A nanobody on a helical face of Cas2

The surface covered by this nanobody is a helix and the loop that follows it on the CRISPR-associated endoribonuclease Cas2 from Selenomonadaceae. The helix is basic at one end and hydrophobic toward the other, and the loop is acidic. All structures and binding effects described here are computed estimates that await experimental testing.

Target sequence: MKYIICYDIAEQKLRTKVAKLLEAKAHRQQYSVFVGDFSEKEIRRLRAEMLLITEDSEHSLLFVAPVCSFCASKIWSVGEPLEEECCCIIA

Starting nanobody: EVQLVESGGGLVQAGGSLRLFCAASGFPVSGYLMAWLRQAPGKRREWVALIDEEGDTFYADSVKDRFTISRDNAKNTVSLQMNSLKPEDTAIYFCARIRPNEPALWGQGTQVTVSS

Folding the sequences together gives this model.
């Protein structure tokens, strides 16, 4: 299933670690926004990894939203994403 | 009082096995994301194994197929079976409870030393 992953992390070192984790597994759309395809087990692992990276953060938000295939085809966006992904989101 | 206490560390030769235990007090281990992490000298702490509230397990690539995390709800413990140990597995191993929006709960750590 496709997921949209967003974060807002105050500490630069922790933000960089989350970004590197997501760059290995998903496609960056904006500096703090990624999309990727994950099974339910894979997304639980990813959430756990993000929690571990940010466990000592003073101020962070982690946001993970599933998008079904039908709803994904209706995503509206303007401008070029930072990274290309599959055919359902224009690169 | 919530608490985690690790045990089972020690010195072992490369290729050997060791089992770590994490005893929890004040909360049920089945209700939380539980983790084993390690910190080698001069390195940052890194996670090695996770078990979530659903009972699913996850492993860092460096320990996959060698380490097994498990949970015993009756004894309220989390354990880490470590097989085929390598000198690079030498570290202080920590048990942790991870929750969203709260600081993690850590144990004191247990030393594992793998000699060549």
């Amino acid at each position: 299933m496709k997921y949209i992953i967003c974060y807002d992390i105050a500490e630069q070192k922790l933000r960089t670690k989350v970004a590197k984790l997501l760059e290995a597994k998903a496609h960056r759309q904006q500096y703090s926004v990624f999309v990727g395809d994950f099974s339910e087990k894979e997304i639980r692992r990813l959430r756990a990894e993000m929690l571990l990276i940010t466990e000592d953060s003073e101020h962070s938000l982690l946001f993970v939203a599933p998008v079904c295939s039908f709803c994904a085809s209706k995503i509206w966006s303007v401008g070029e994403p930072l990274e290309e992904e599959c055919c359902c989101i224009i690169a | 009082e919530v608490q985690l206490v690790e045990s089972g560390g020690g010195l072992v030769q490369a290729g050997g096995s060791l089992r770590l235990f994490c005893a929890a007090s004040g909360f049920p281990v089945s209700g939380y994301l539980m983790a084993w992490l390690r910190q080698a000298p001069g390195k940052r702490r890194e996670w090695v194994a996770l078990i979530d509230e659903e009972g699913d397990t996850f492993y860092a690539d460096s320990v996959k197929d060698r380490f097994t995390i498990s949970r015993d709800n009756a004894k309220n413990t989390v354990s880490l079976q470590m097989n085929s140990l390598k000198p690079e597995d030498t570290a202080i191993y920590f048990c942790a409870r991870i929750r969203p929006n709260e600081p993690a709960l850590w144990g004191q750590g247990t030393q594992v030393t793998v000699s060549s």

Numbering is sequential along each chain and follows no antibody convention. At the start, the binder's CDR2 loop meets target Lys41, Arg44 and Arg45. Side chains from the framework and all three CDRs gather around target Ala48, Glu49, Leu51 and Leu52, and CDR3 reaches target Glu55 in the loop. Each candidate makes replacements in the running best, initially the starting nanobody, and is compared with it.

Candidate 1. If Phe58→Val and Tyr59→Phe in CDR2 and Pro103→Glu in CDR3 are made, predicted binding is likely to be poorer. In the running best, Phe58 lies against target Lys41 and Arg45, and the Tyr59 backbone hydrogen-bonds to that arginine. Glu103 would bring a negative charge near target Glu55, which the proline grazes. The candidate cannot be placed reliably, so the responsible replacement is unknown.

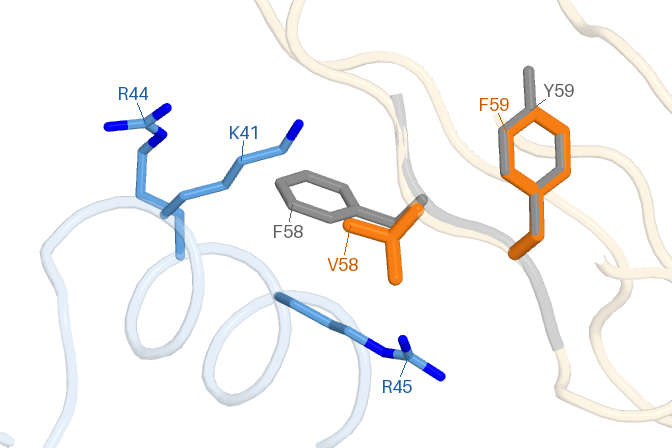
Phe58→Val and Tyr59→Phe, laid onto the earlier design's pose by target Lys41, Arg44 and Arg45, with old side chains gray, new ones orange and target residues blue. Only one of the repeated predictions is pictured each time, with dashes for its possible hydrogen bonds; the text goes by what most predictions agree on, which may be fewer bonds.

Candidate 2. Our model suggests that Phe58→Tyr with Ala104→Gly, in CDR3, hinders recognition of the target. Tyrosine adds a hydroxyl to the ring that meets target Lys41 and Arg45, while glycine removes the methyl group of a residue resting against target Glu55. No dependable pose emerges, and this comparison alone cannot separate the two effects.

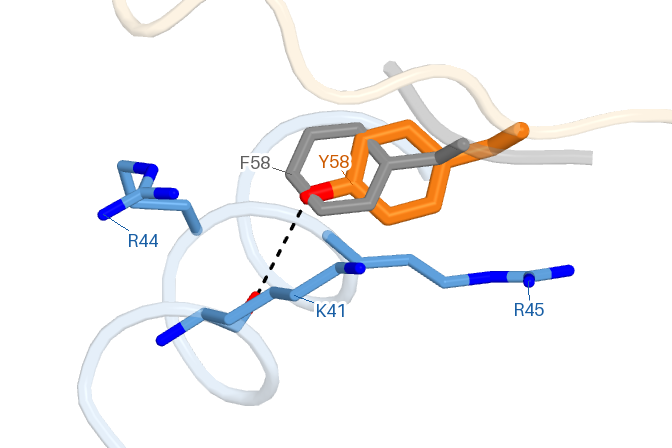
Phe58→Tyr with target Lys41, Arg44 and Arg45.

Candidate 3. If Ala104→Gly is introduced alone, the computed verdict for binding is essentially no change. The alanine's packing against target Glu55 gives way to a hydrogen bond from the glycine backbone. The methyl group thus seems dispensable, which points to Tyr58 as the likelier liability in candidate 2. The starting nanobody remains the running best.

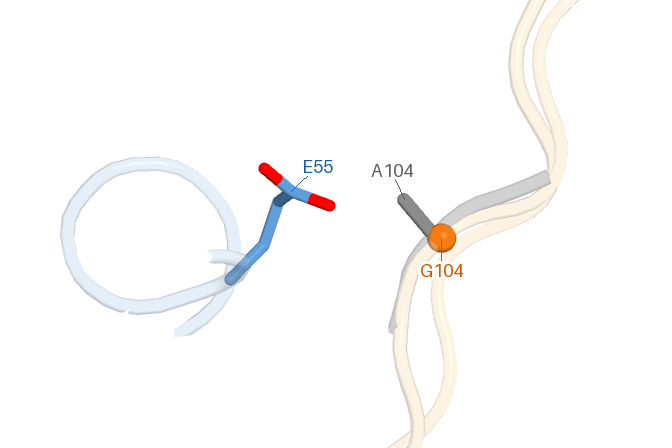
Ala104→Gly with target Glu55.

Candidate 4. With Leu33→Ile in CDR1, Phe58→Ala and Ile98→Leu in CDR3, modelled binding is likely to be comparable. Ile33 still touches target Ala48, and Leu98 still meets target Leu51 and Leu52. Ala58 keeps target Arg45 but loses Lys41, while binder Ala35 gains contact with target Leu52 and binder Leu50 with Ala48. The ring at 58 is not indispensable here, although the added hydrophobic packing may offset its loss. Nothing is carried forward.

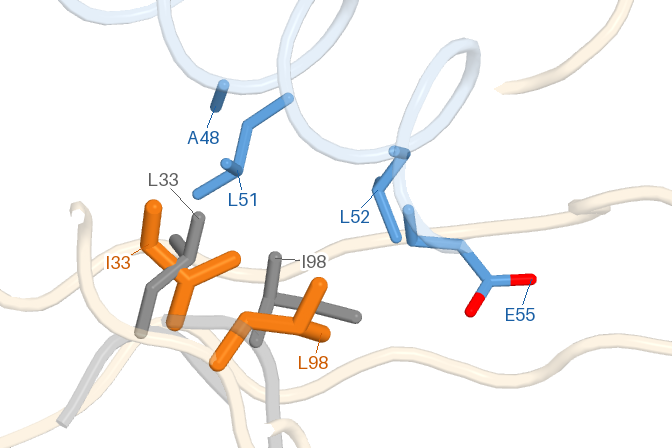
Ile98→Leu and Leu33→Ile with target Ala48, Leu51, Leu52 and Glu55.

Candidate 5. Our model suggests that Asp52→Ile, Phe58→His and Tyr59→Lys, all in CDR2, together hinder recognition. Binder Asp52 forms a salt bridge with target Arg44 that isoleucine cannot make. The other replacements put a more polar ring and a positive charge near the basic end of the helix. Poorer charge matching is plausible, but the candidate's position is too uncertain to confirm it.

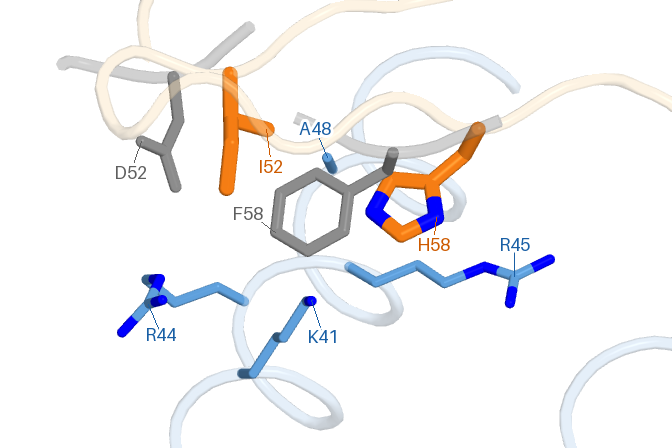
Phe58→His and Asp52→Ile with target Lys41, Arg44, Arg45 and Ala48.

Candidate 6. If Asp56→Ser in CDR2 is introduced with Phe58→Tyr, the predicted verdict is severe impairment. Binder Asp56 lies against target Lys41 and pairs with Arg44, and serine is both shorter and uncharged. No trustworthy pose remains. The decline exceeds that of candidate 2, which also carries Tyr58, suggesting that losing the carboxylate has its own cost.

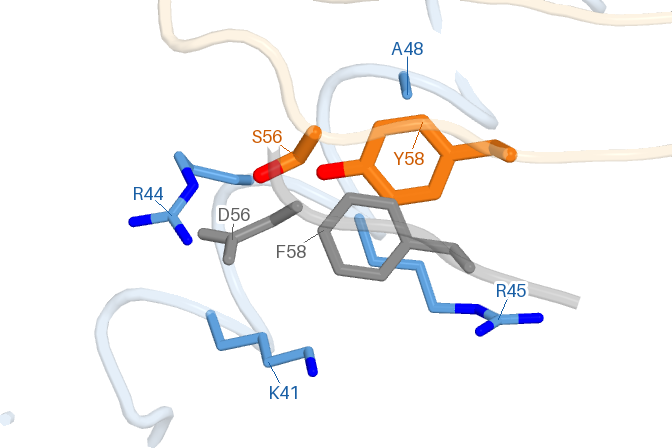
Phe58→Tyr and Asp56→Ser with target Lys41, Arg44, Arg45 and Ala48.

Candidate 7. If Glu54→Asn is made in CDR2, binding is expected to be comparable. Glu54 leans against target Arg44 without forming a salt bridge, and the shorter, neutral asparagine only brushes it. A negative charge therefore appears unnecessary at this position. The running best is unchanged.

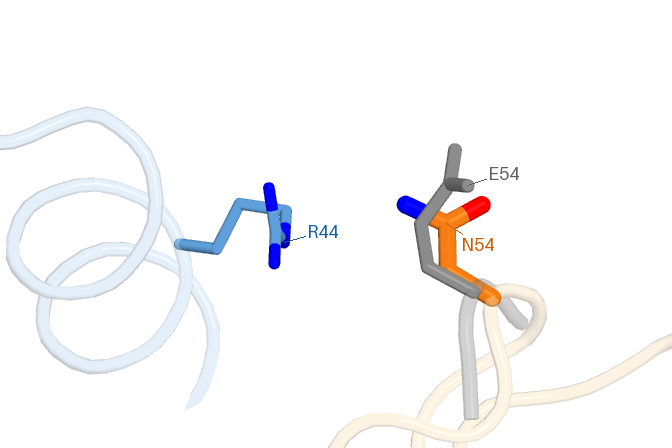
Glu54→Asn with target Arg44.

Candidate 8. Our model suggests that Phe58→Tyr combined with Pro100→Leu, in CDR3, hinders recognition. Pro100 touches target Leu51, and leucine would keep a hydrophobic surface there while freeing the backbone. The new contacts cannot be established. Because every candidate bearing Tyr58 has fared poorly, this one says little about Leu100.

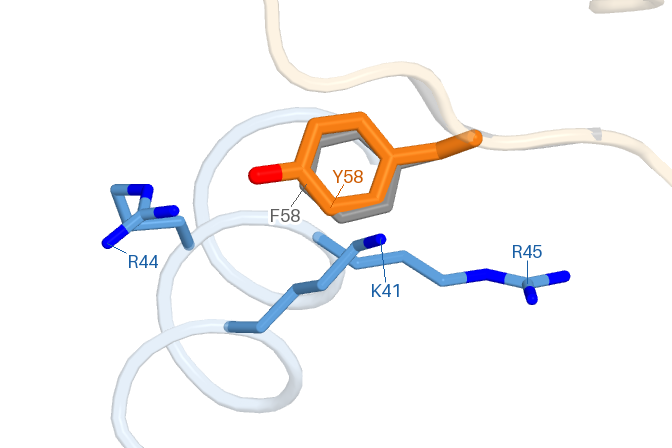
Phe58→Tyr, laid onto the earlier design's pose, with target Lys41, Arg44 and Arg45.

Candidate 9. If Asp52→Gly, Thr57→His and Tyr59→Lys are introduced in CDR2, the computed verdict is impairment. Glycine removes the salt bridge from binder Asp52 to target Arg44, and histidine enlarges a residue that only skims target Lys41. The pose is unresolved. As in candidate 5, losing Asp52 coincides with gaining Lys59, so the two cannot be disentangled.

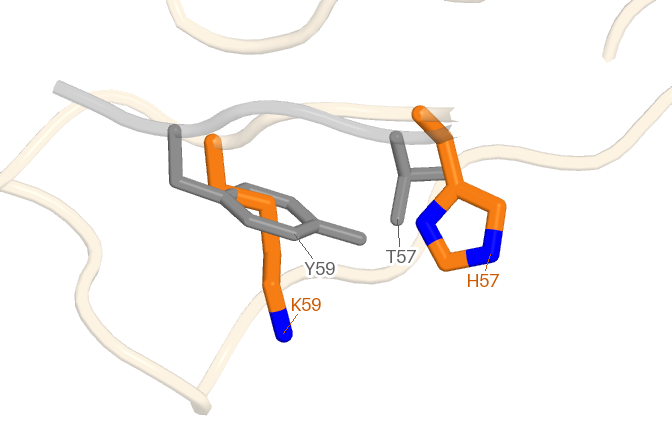
Tyr59→Lys and Thr57→His, with no target residue near enough to be drawn.

Candidate 10. If Phe58→Trp is made alone, predicted binding is likely to be poorer. The phenyl ring fits against target Lys41 and Arg45, whereas the indole yields no reliable arrangement. Taken with the tyrosine results and the tolerance of alanine in candidate 4, this suggests little room for anything larger than phenylalanine.

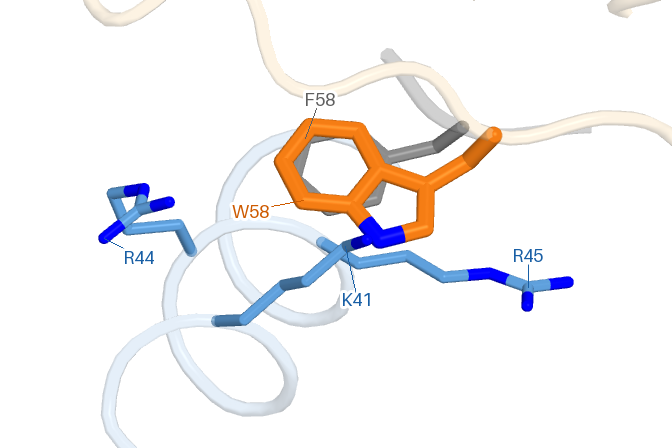
Phe58→Trp with target Lys41, Arg44 and Arg45.

Candidate 11. Our model suggests that Leu50→Glu, in CDR2, greatly hinders recognition. Binder Leu50 sits against target Leu52 in the hydrophobic middle of the interface, and with glutamate no convincing pose is found. Burying a carboxylate there would probably strip away its water without supplying an adequate partner, despite the basic residues farther along the helix.

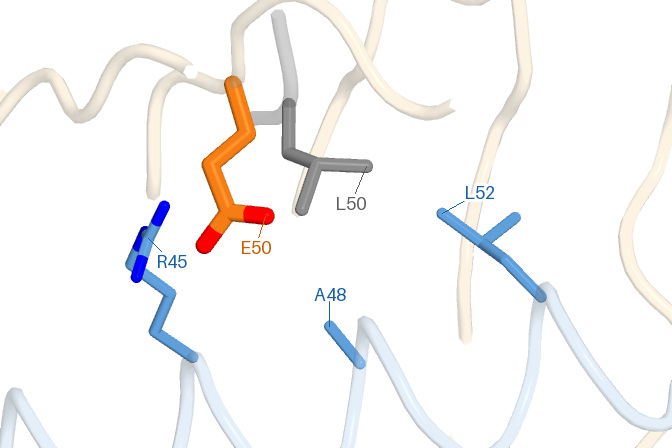
Leu50→Glu with target Arg45, Ala48 and Leu52.

Candidate 12. If Glu54→Gly is introduced, the modelled verdict is impairment. No side chain remains to meet target Arg44, and the binder's placement becomes uncertain. Since asparagine is tolerated with only slight contact, lost charge is an unlikely explanation. Glycine may instead make this turn of CDR2 too flexible.

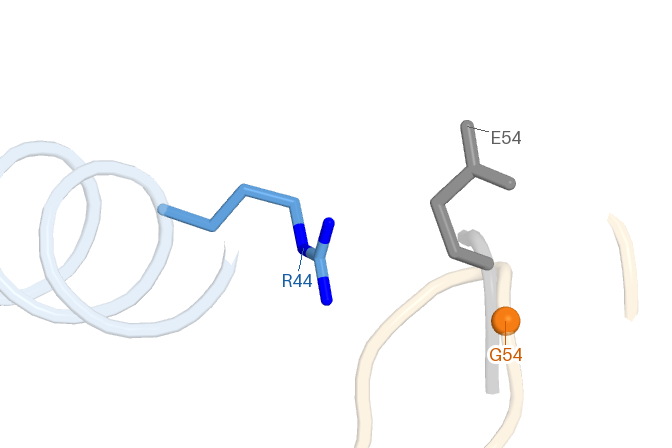
Glu54→Gly with target Arg44.

Candidate 13. If Glu54→Leu and Pro103→Arg are made, binding is predicted to be better. Leucine preserves the packing against target Arg44, whose side chain has a hydrocarbon stem. Where Pro103 merely grazes target Glu55, arginine lies against target Asp56 and hydrogen-bonds to its backbone. A long, positive side chain plausibly suits this acidic loop, although neither replacement is tested alone. Both enter the new running best.

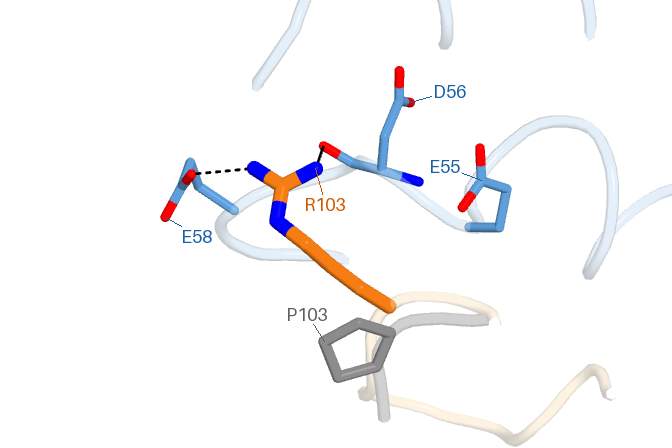
Pro103→Arg with target Glu55, Asp56 and Glu58.

Candidate 14. Our model suggests that Tyr59→Glu with Pro100→Arg does not appreciably affect recognition. The backbone hydrogen bond from position 59 to target Arg45 fades to a marginal contact. Arg100 gives up the proline's contact with target Leu51 and finds no stable partner. The contacts do not explain why these losses cost so little, and neither replacement is kept.

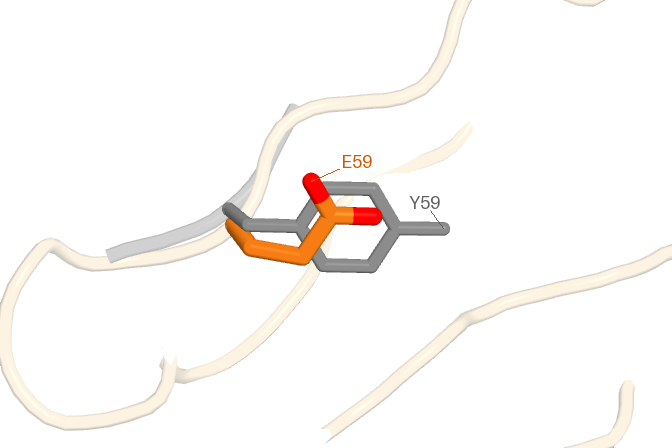
Tyr59→Glu, with no target residue within drawing range.

Candidate 15. If Asp56→Ser and Pro100→Ser are introduced, the predicted verdict is impairment. Binder Ser56 hydrogen-bonds to target Arg44 but loses the salt bridge and the contact with Lys41, while Ser100 scarcely reaches target Leu51. Since candidate 14 tolerates losing the Leu51 contact, suspicion falls on position 56, where a neutral hydrogen bond may be a poor substitute for an ion pair.

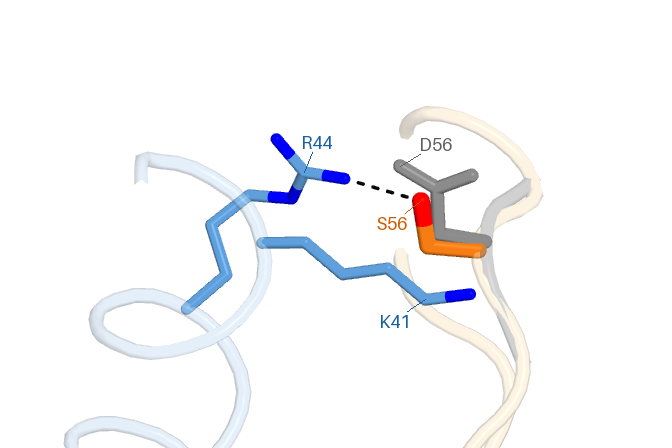
Asp56→Ser with target Lys41 and Arg44.

Candidate 16. With Tyr32→Glu in CDR1, Tyr59→His and Ala104→Gly, modelled binding is likely to be better. Position 32 has no lasting target contact before or after, and His59 trades the backbone hydrogen bond to target Arg45 for a glancing touch. Gly104 loses the alanine's packing but keeps the backbone hydrogen bond to target Glu55 already present in the running best. Elsewhere, the binder's framework Arg45 gains a salt bridge with target Asp56. This may contribute, but the contacts at the replaced positions do not explain the gain. All three replacements are carried forward.

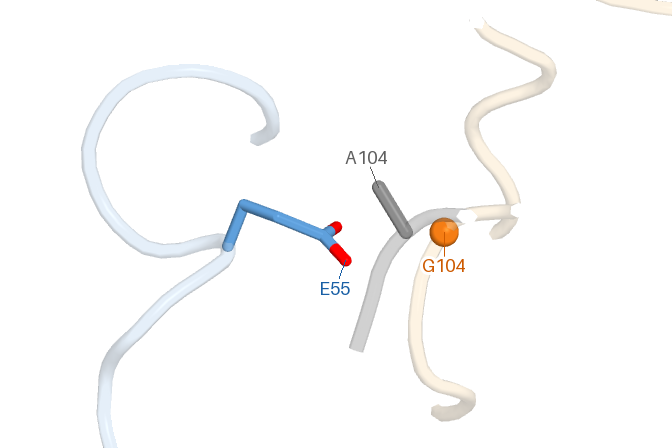
Ala104→Gly beside target Glu55.

Candidate 17. Our model suggests that Leu54→Ile leaves recognition about the same. Both isomers rest against target Arg44, so this contact seems indifferent to where the side chain branches. The running best keeps Leu54.

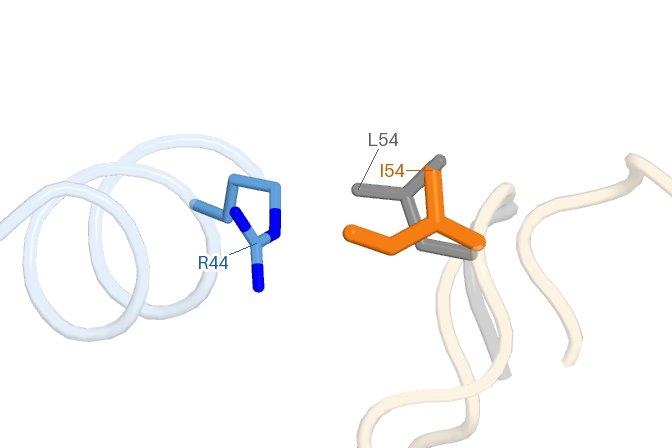
Leu54→Ile with target Arg44.

Candidate 18. If Ala35→Phe is introduced in CDR1, the computed verdict is improvement. Alanine hardly reaches target Leu52, whereas the phenyl ring contacts both Ala48 and Leu52, probably filling spare hydrophobic space. Binder Ile98 now also meets target Glu55, and framework Trp106 gains contact with target Leu52 and a hydrogen bond to Glu55. The advance comes despite binder Leu50 parting from target Leu52 and binder Arg45 losing its salt bridge. This candidate becomes the running best.

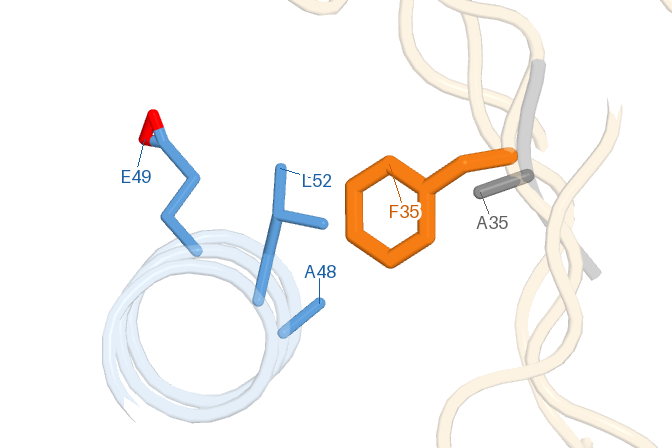
Ala35→Phe with target Ala48, Glu49 and Leu52.

Candidate 18 is the best design overall, carrying Tyr32→Glu, Ala35→Phe, Glu54→Leu, Tyr59→His, Pro103→Arg and Ala104→Gly. Its predicted binding is far better than that of the starting nanobody, although confidence in the modelled interface is only moderate.

Final nanobody: EVQLVESGGGLVQAGGSLRLFCAASGFPVSGELMFWLRQAPGKRREWVALIDELGDTFHADSVKDRFTISRDNAKNTVSLQMNSLKPEDTAIYFCARIRPNERGLWGQGTQVTVSS

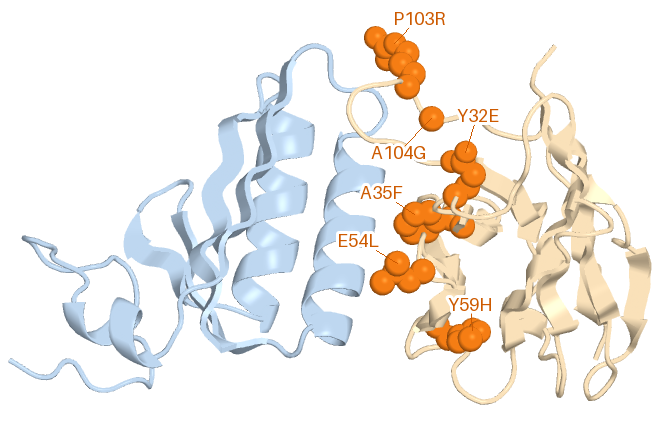
The whole final complex, with the target pale blue, the binder pale orange and side chains that differ from the start as orange spheres.

The predictions favor a well-filled hydrophobic center over target Ala48, Leu51 and Leu52. Binder Leu33, Phe35, Leu37, Trp47, Leu50, Ile98 and Trp106 supply it, and the aromatic ring at 35 is the one gain traced to a single replacement.

At the basic end of the helix, they favor keeping binder Asp52 and Asp56 paired with target Arg44, though neither is replaced alone. Position 54 appears to need a side chain but no charge, with leucine and isoleucine serving equally. Phenylalanine suits position 58, against target Lys41 and Arg45. At the acidic loop, the favored design places Arg103 against target Asp56 and offers hydrogen bonds to target Glu55 from Trp106 and the backbone of residue 104.

The predictions argue against glutamate at binder position 50, glycine at 54, tryptophan and probably tyrosine at 58, and, more tentatively, removing either of the aspartates that hold target Arg44.